# Changing a minibinder against Methanosarcina GMP synthase

The target was GMP synthase (glutamine-hydrolyzing) from Methanosarcina.

Target sequence: MSFLIMDFHAKVIGMGKPVLGSCFGAQLIAEVLGGKVTRNRFKEIGWHRVKAVADENSNNEGKIISGLPAGLFPEFTAFMWHGDTFEIPEGAVRLFKSEACQNQGFIYGDNVLGLQFHPETDRQWICNLIEDSGHELVEGEYIQPGEEMLKNEHFLEGSRKIAFSLMDWFEKKCGN

Starting binder: MKKEKLLKKSDWEKILKEVQKKGPYHSFVILAISKNEPIVVFFDKKGNTLIVRVRKGEKPEIIA

All structures and binding effects described here were computed, not measured.

## Trial 1

With L7Y, H26Y and I39K, the binder was predicted to bind far less tightly. In the binder's first strand, Tyr26 kept the backbone hydrogen bond to target His118 and added packing against Cys23, His118, Trp125 and Leu129. Binder Tyr7 rested on target Met167, while position 39 stayed clear of the target. Binder Ser27 lost contact with target Cys23, and Leu31 with target Val12. The larger ring at 26 may have unsettled the strand, though the contacts hardly explain so large a drop.

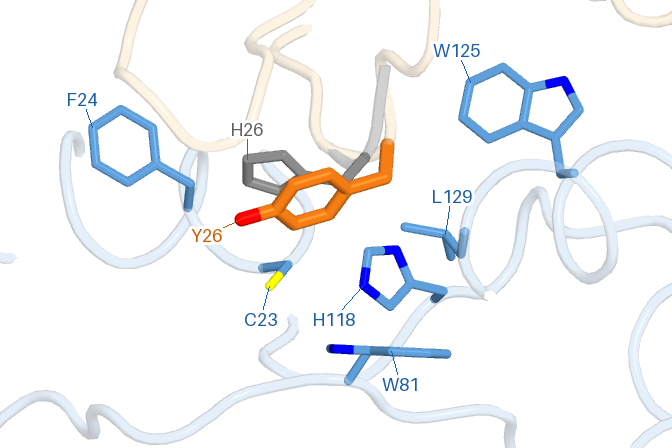
H26Y near target His118, Trp125 and Leu129, with the old side chain gray, the new one orange and target residues blue. These views use one predicted model apiece and draw its polar contacts as dashes; some don't hold up in repeat predictions, and the text doesn't count them.

## Trial 2

When it came to E13Q, F28L and L31V, predicted binding got worse. Neutral Gln13, in the binder's helix, gave up the salt bridge to target Arg160. In the first strand, Leu28 still paired with the backbone of target Ser22 but no longer packed on Ser22 or Pro119. The shorter binder Val31 lost target Phe8 and His9. The missing charge and aromatic ring were plausible causes, but neither was tested alone.

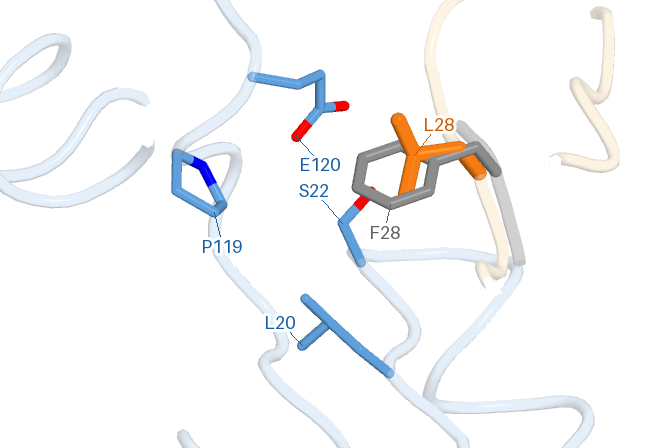
F28L beside target Ser22, Pro119 and Glu120.

## Trial 3

Y25F, I30S, L31M and K45H made modelled binding weaker. Binder Ser30 kept its backbone pairing with target Leu20 but lost the hydrophobic packing, whereas Met31 retained leucine's partners. In the binder's loops, Phe25 packed on target Trp125 without the earlier backbone hydrogen bond. Binder His45 traded the salt bridge to target Glu136 for a hydrogen bond to Ser133, probably a poor exchange.

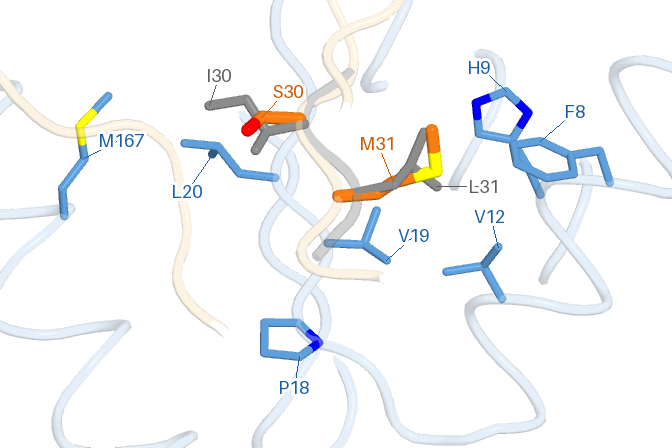
L31M and I30S near target Phe8, Val12, Val19 and Leu20.

## Trial 4

For L16Y and H26R, the prediction was a probable impairment. Tyr16 reached from the binder's helix to target Glu120, Asp122 and Trp125. Binder Arg26 packed on target Leu129, hydrogen-bonded to Ser133 and formed a salt bridge with Glu136, while binder Lys45 switched from Glu136 to target Asp132. Arginine may therefore have merely taken over an existing partner. The added contacts did not explain the decline.

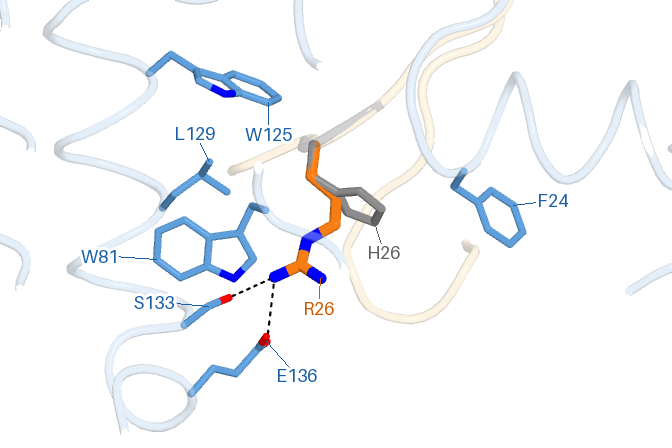
H26R near target Leu129, Ser133 and Glu136.

## Trial 5

Following P24Q, F28E and A32V, predicted binding was greatly reduced. No reliable bound structure emerged, so only the old contacts offered clues. Binder Pro24 had touched target Asp132, Ala32 had paired with target Pro18, and Phe28 had packed on target Pro119 and Glu120. Putting a carboxylate in place of that ring, beside another glutamate, could have been costly.

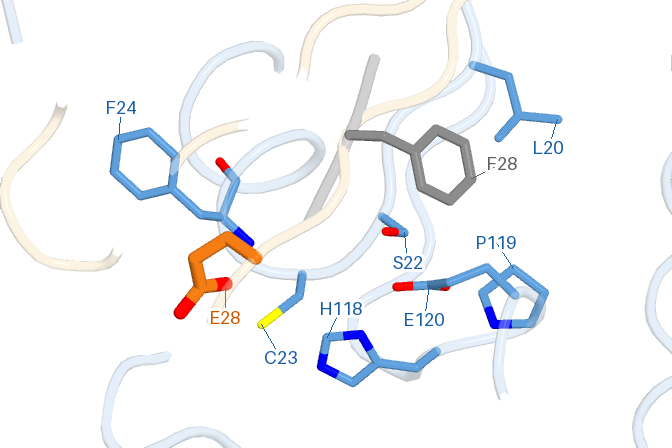
F28E laid onto the earlier design's pose, near target Ser22, Pro119 and Glu120.

## Trial 6

With L6K, E13D, L16P and A32L, the binder was expected to bind much less tightly, and its placement became uncertain. Binder Leu6 had packed on target Phe170 and Glu171, and the shorter Asp13 may not have reached target Arg160. Proline at 16 risked breaking the binder's helix, while Leu32 added bulk beside target Pro18. Any of these could have contributed.

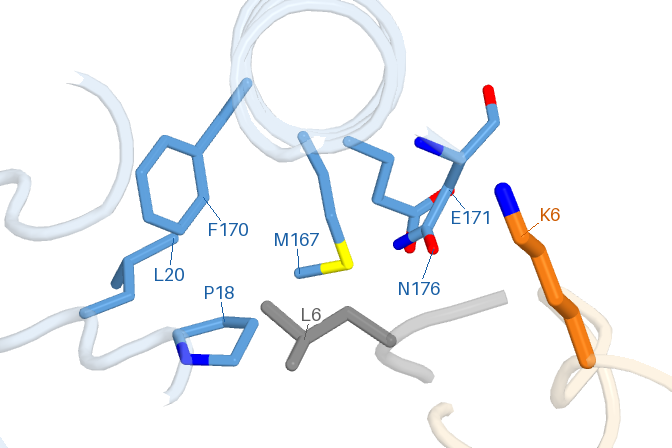
L6K laid onto the earlier design's pose, near target Phe170 and Glu171.

## Trial 7

As for K5E, L6F, L31R and F43L, computed binding got far worse, with no trustworthy model of the complex. Binder Glu5 reversed the charge that had paired with target Asp168. Binder Arg31 put a charge where leucine had met target Phe8, His9, Val12 and Val19, a largely nonpolar patch likely to disfavor it. The other changes altered binder residues that had packed on target Phe170 (Leu6) and on Phe24 and Leu28 (Phe43).

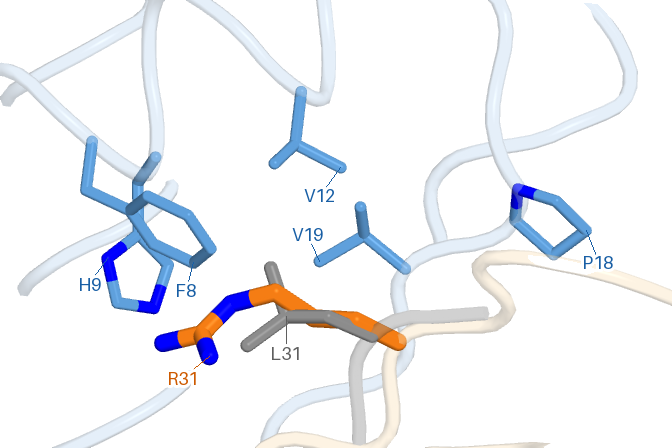
L31R near target Phe8, His9, Val12 and Val19.

## Trial 8

F28Q, V29H, L31V and A32D made predicted binding much weaker and left the binding position unresolved. All lay in the binder strand that had paired with the target's backbone. Binder Val29 had fitted against target His9, Gly25 and Ile29, perhaps too snugly to admit a ring. Polar Gln28 and charged Asp32 probably also suited their formerly nonpolar positions poorly.

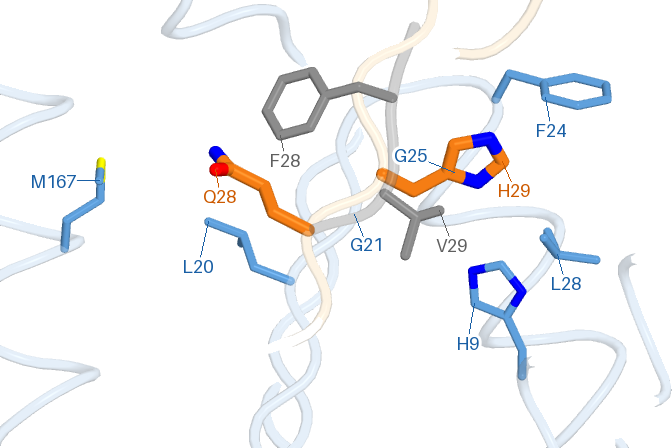
V29H and F28Q near target His9, Leu20, Gly21 and Gly25.

## Trial 9

The predicted effect of E4T, K8L, Y25Q and F43M was a severe impairment, again without a dependable bound structure. Binder Glu4 and Tyr25 had made backbone hydrogen bonds to target Asn176 and Trp125, and Lys8 had only grazed target Phe164. Losing the binder's Phe43 ring against target Phe24 and Leu28 may have mattered, but the cause remained unclear.

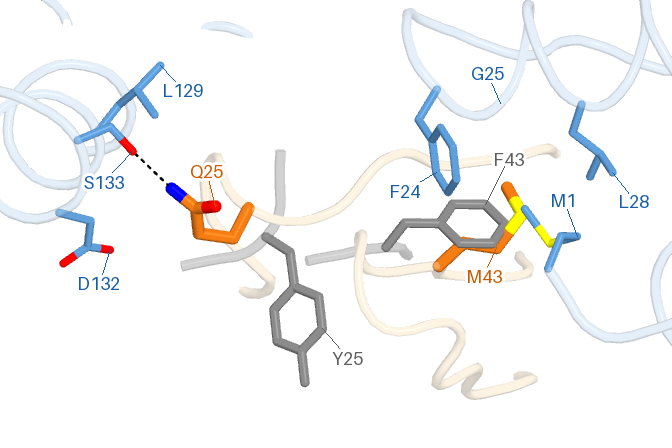
F43M and Y25Q near target Phe24, Leu28, Leu129 and Asp132.

## Trial 10

Following L7F and I30F, modelled binding was essentially unaltered, and the starting binder remained the working design. Binder Phe7 packed on target Met167, Phe170 and Glu171. Binder Phe30 kept target Leu20 and also reached Met167 and Phe170, while binder Leu6 lost Phe170. This hydrophobic surface seemed to accept larger rings without rewarding them.

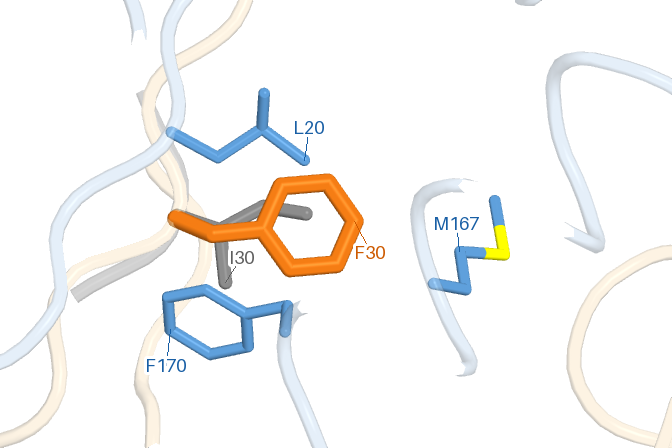
I30F beside target Leu20, Met167 and Phe170.

## Trial 11

With P24V, H26T, V29T and K45R, the binder was predicted to bind more tightly, and this became the working design. Binder Thr29, similar in shape to valine, kept the old packing, touched target Gly21 and added a hydrogen bond to target His9. Binder Val24 spread onto target Asn128 and Leu129, and compact Thr26 packed on target Trp125 and Leu129. Binder Arg45 retained the salt bridge to target Glu136 while hydrogen-bonding to Ser133.

No single change could be credited. One possible liability also appeared, as binder Lys9 now sat near the like-charged target Arg160.

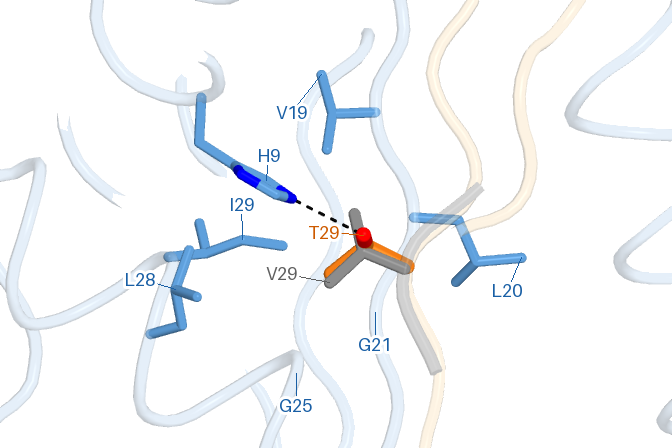
V29T near target His9, Gly21, Gly25 and Ile29.

## Trial 12

When it came to V24H, T29F and A32Y, predicted binding got much worse. Binder Phe29 lost the hydrogen bond to target His9 and the packing on Gly21 and Ile29, touching Ile5 instead. Binder Tyr32 kept target Pro18 but lost Phe170, which alanine had touched in the working design. Binder His24 gained a hydrogen bond to target Asp132 but left Leu129. The strand's small sites probably accommodated rings badly.

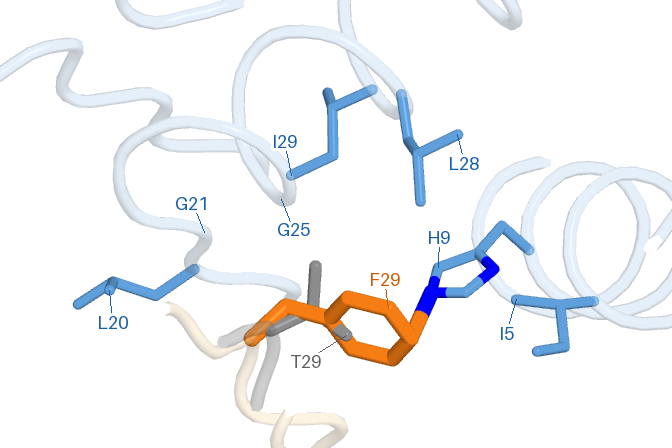
T29F near target Ile5, His9, Gly25 and Ile29.

## Trial 13

K9N and V41I made computed binding stronger, and both were carried forward. Asn9, in the binder's helix, still packed on target Phe164 but removed the positive charge near Arg160, possibly easing repulsion. In the binder's second strand, Val41 had only brushed target His9, whereas the longer Ile41 packed on target Phe8. Binder Gln20 also regained a hydrogen bond to target Asp122.

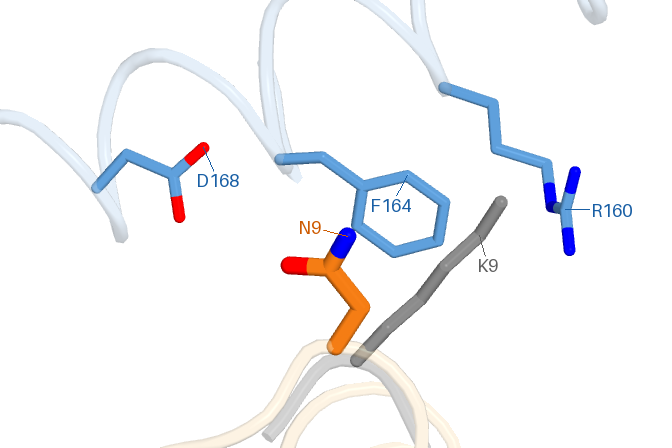
K9N near target Arg160, Phe164 and Asp168.

## Trial 14

For L6R, N9M and E13Y, the model indicated a probable impairment. Binder Tyr13 lost the salt bridge to target Arg160 and the packing on Phe164, and Arg6 lost the backbone hydrogen bond to target Glu171. Binder Met9 added packing on target Met167, which apparently did not compensate. As in trials 2 and 6, replacing binder Glu13 accompanied a predicted loss.

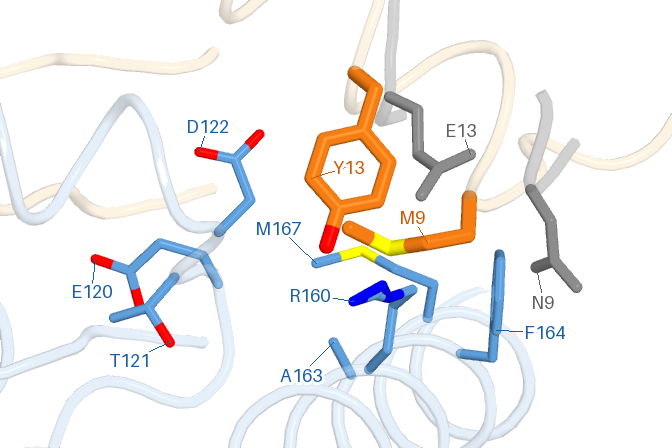
E13Y and N9M near target Arg160, Phe164 and Met167.

## Trial 15

Following N9R, K14E and P38A, predicted binding was enhanced, giving a new working design. Binder Arg9 packed on target Phe164 and formed a salt bridge with Asp168, which binder Lys5 relinquished. A positive charge thus seemed acceptable at 9 when it reached Asp168 and avoided Arg160. Binder Ala38 touched target Phe170 as proline had, and Glu14 made no lasting target contact, so any contribution from them was not evident in their contacts.

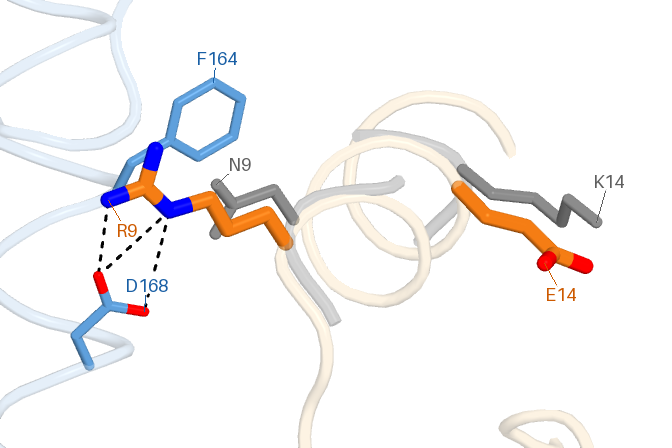
N9R and K14E, with target Phe164 and Asp168.

## Trial 16

With S27K and F28K, the binder was expected to bind far less tightly. Binder Lys27 kept target Phe24 and added Cys23. Binder Lys28 preserved the backbone pairing with target Ser22 but lost the ring's packing on Leu20, Ser22, Pro119 and Glu120. It formed no salt bridge with Glu120 either, suggesting that this site needed a broad nonpolar surface more than a complementary charge.

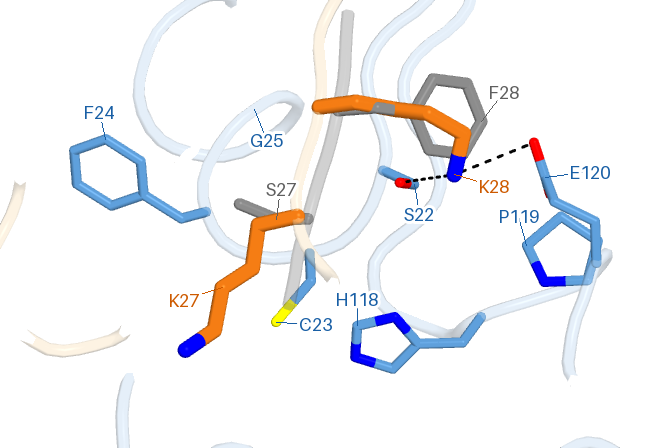
F28K and S27K near target Ser22, Phe24, Pro119 and Glu120.

## Trial 17

As for K5I, S27A and L31A, modelled binding stayed about where it was, and the changes were not kept. Binder Ile5 and Ala27 retained their packing on target Glu171 and Phe24, respectively. Binder Ala31 lost target His9 and Val12 but kept Phe8 and Val19. This tolerance suggested that shortening Leu31 had not been the main problem in trials 2 and 8.

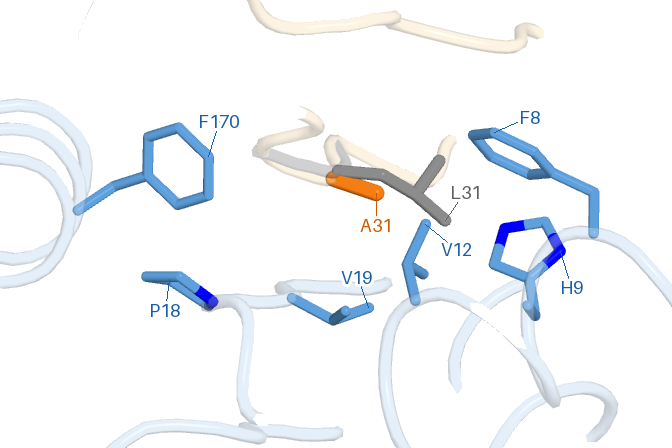
L31A near target Phe8, His9, Val12 and Val19.

## Trial 18

F28I, A32V and K35I made predicted binding weaker. Binder Ile28 kept its backbone bonds to target Ser22 and its contact with Glu120, but lost packing on Leu20, Ser22 and Pro119. Binder Val32 gained target Phe170 and Cys174, while loop position 35 remained marginal to the interface. Even a hydrophobic replacement apparently could not match the reach of the phenylalanine ring.

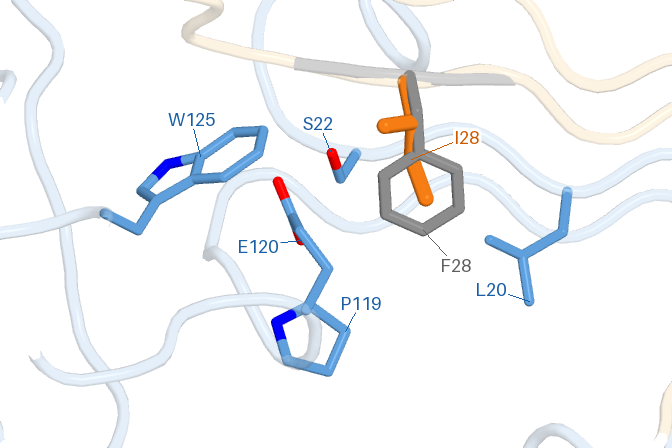
F28I beside target Leu20, Ser22, Pro119 and Glu120.

## What the predictions favored

The best design came from trial 15. It carried K9R, K14E, P24V, H26T, V29T, P38A, V41I and K45R, and was predicted to bind far better than the start, with a confidently modelled interface.

Final binder: MKKEKLLKRSDWEEILKEVQKKGVYTSFTILAISKNEAIVIFFDRKGNTLIVRVRKGEKPEIIA

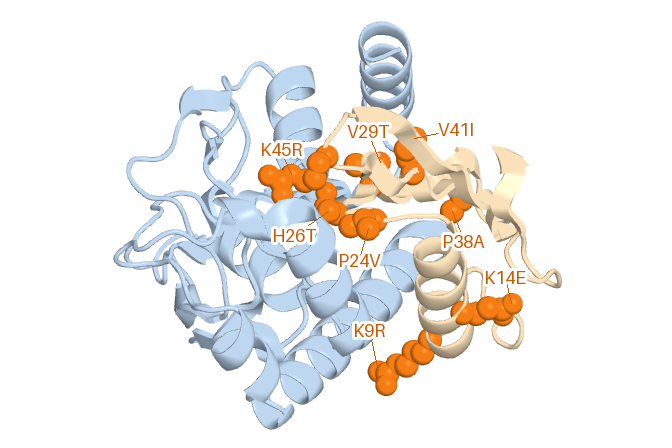
The final complex, with the target pale blue, the binder pale orange and side chains that differ from the start as orange spheres.

Changes always came in groups, so individual preferences remained inferences. The predictions favored a binder strand whose positions 28, 30 and 32 paired with the backbone of target Ser22, Leu20 and Pro18. Along that strand, they favored Phe28 against target Pro119 and Glu120, compact threonines at 26 and 29 (the latter bonding to target His9), a large hydrophobic residue at 30 and alanine at 32. Binder position 31 tolerated leucine or alanine.

Around the strand, the favored binder placed Ile41 on target Phe8, Phe43 on target Phe24 and Leu28, and Leu6 by target Glu171. Its charges were matched: binder Glu13 to target Arg160, Arg9 to target Asp168, and Arg45 to target Glu136.

The predictions argued against replacing binder Phe28, Glu13 or Leu6, putting bulky side chains at 26, 29 or 32, and introducing charges along the strand. Extra contacts alone did not reliably improve predicted binding.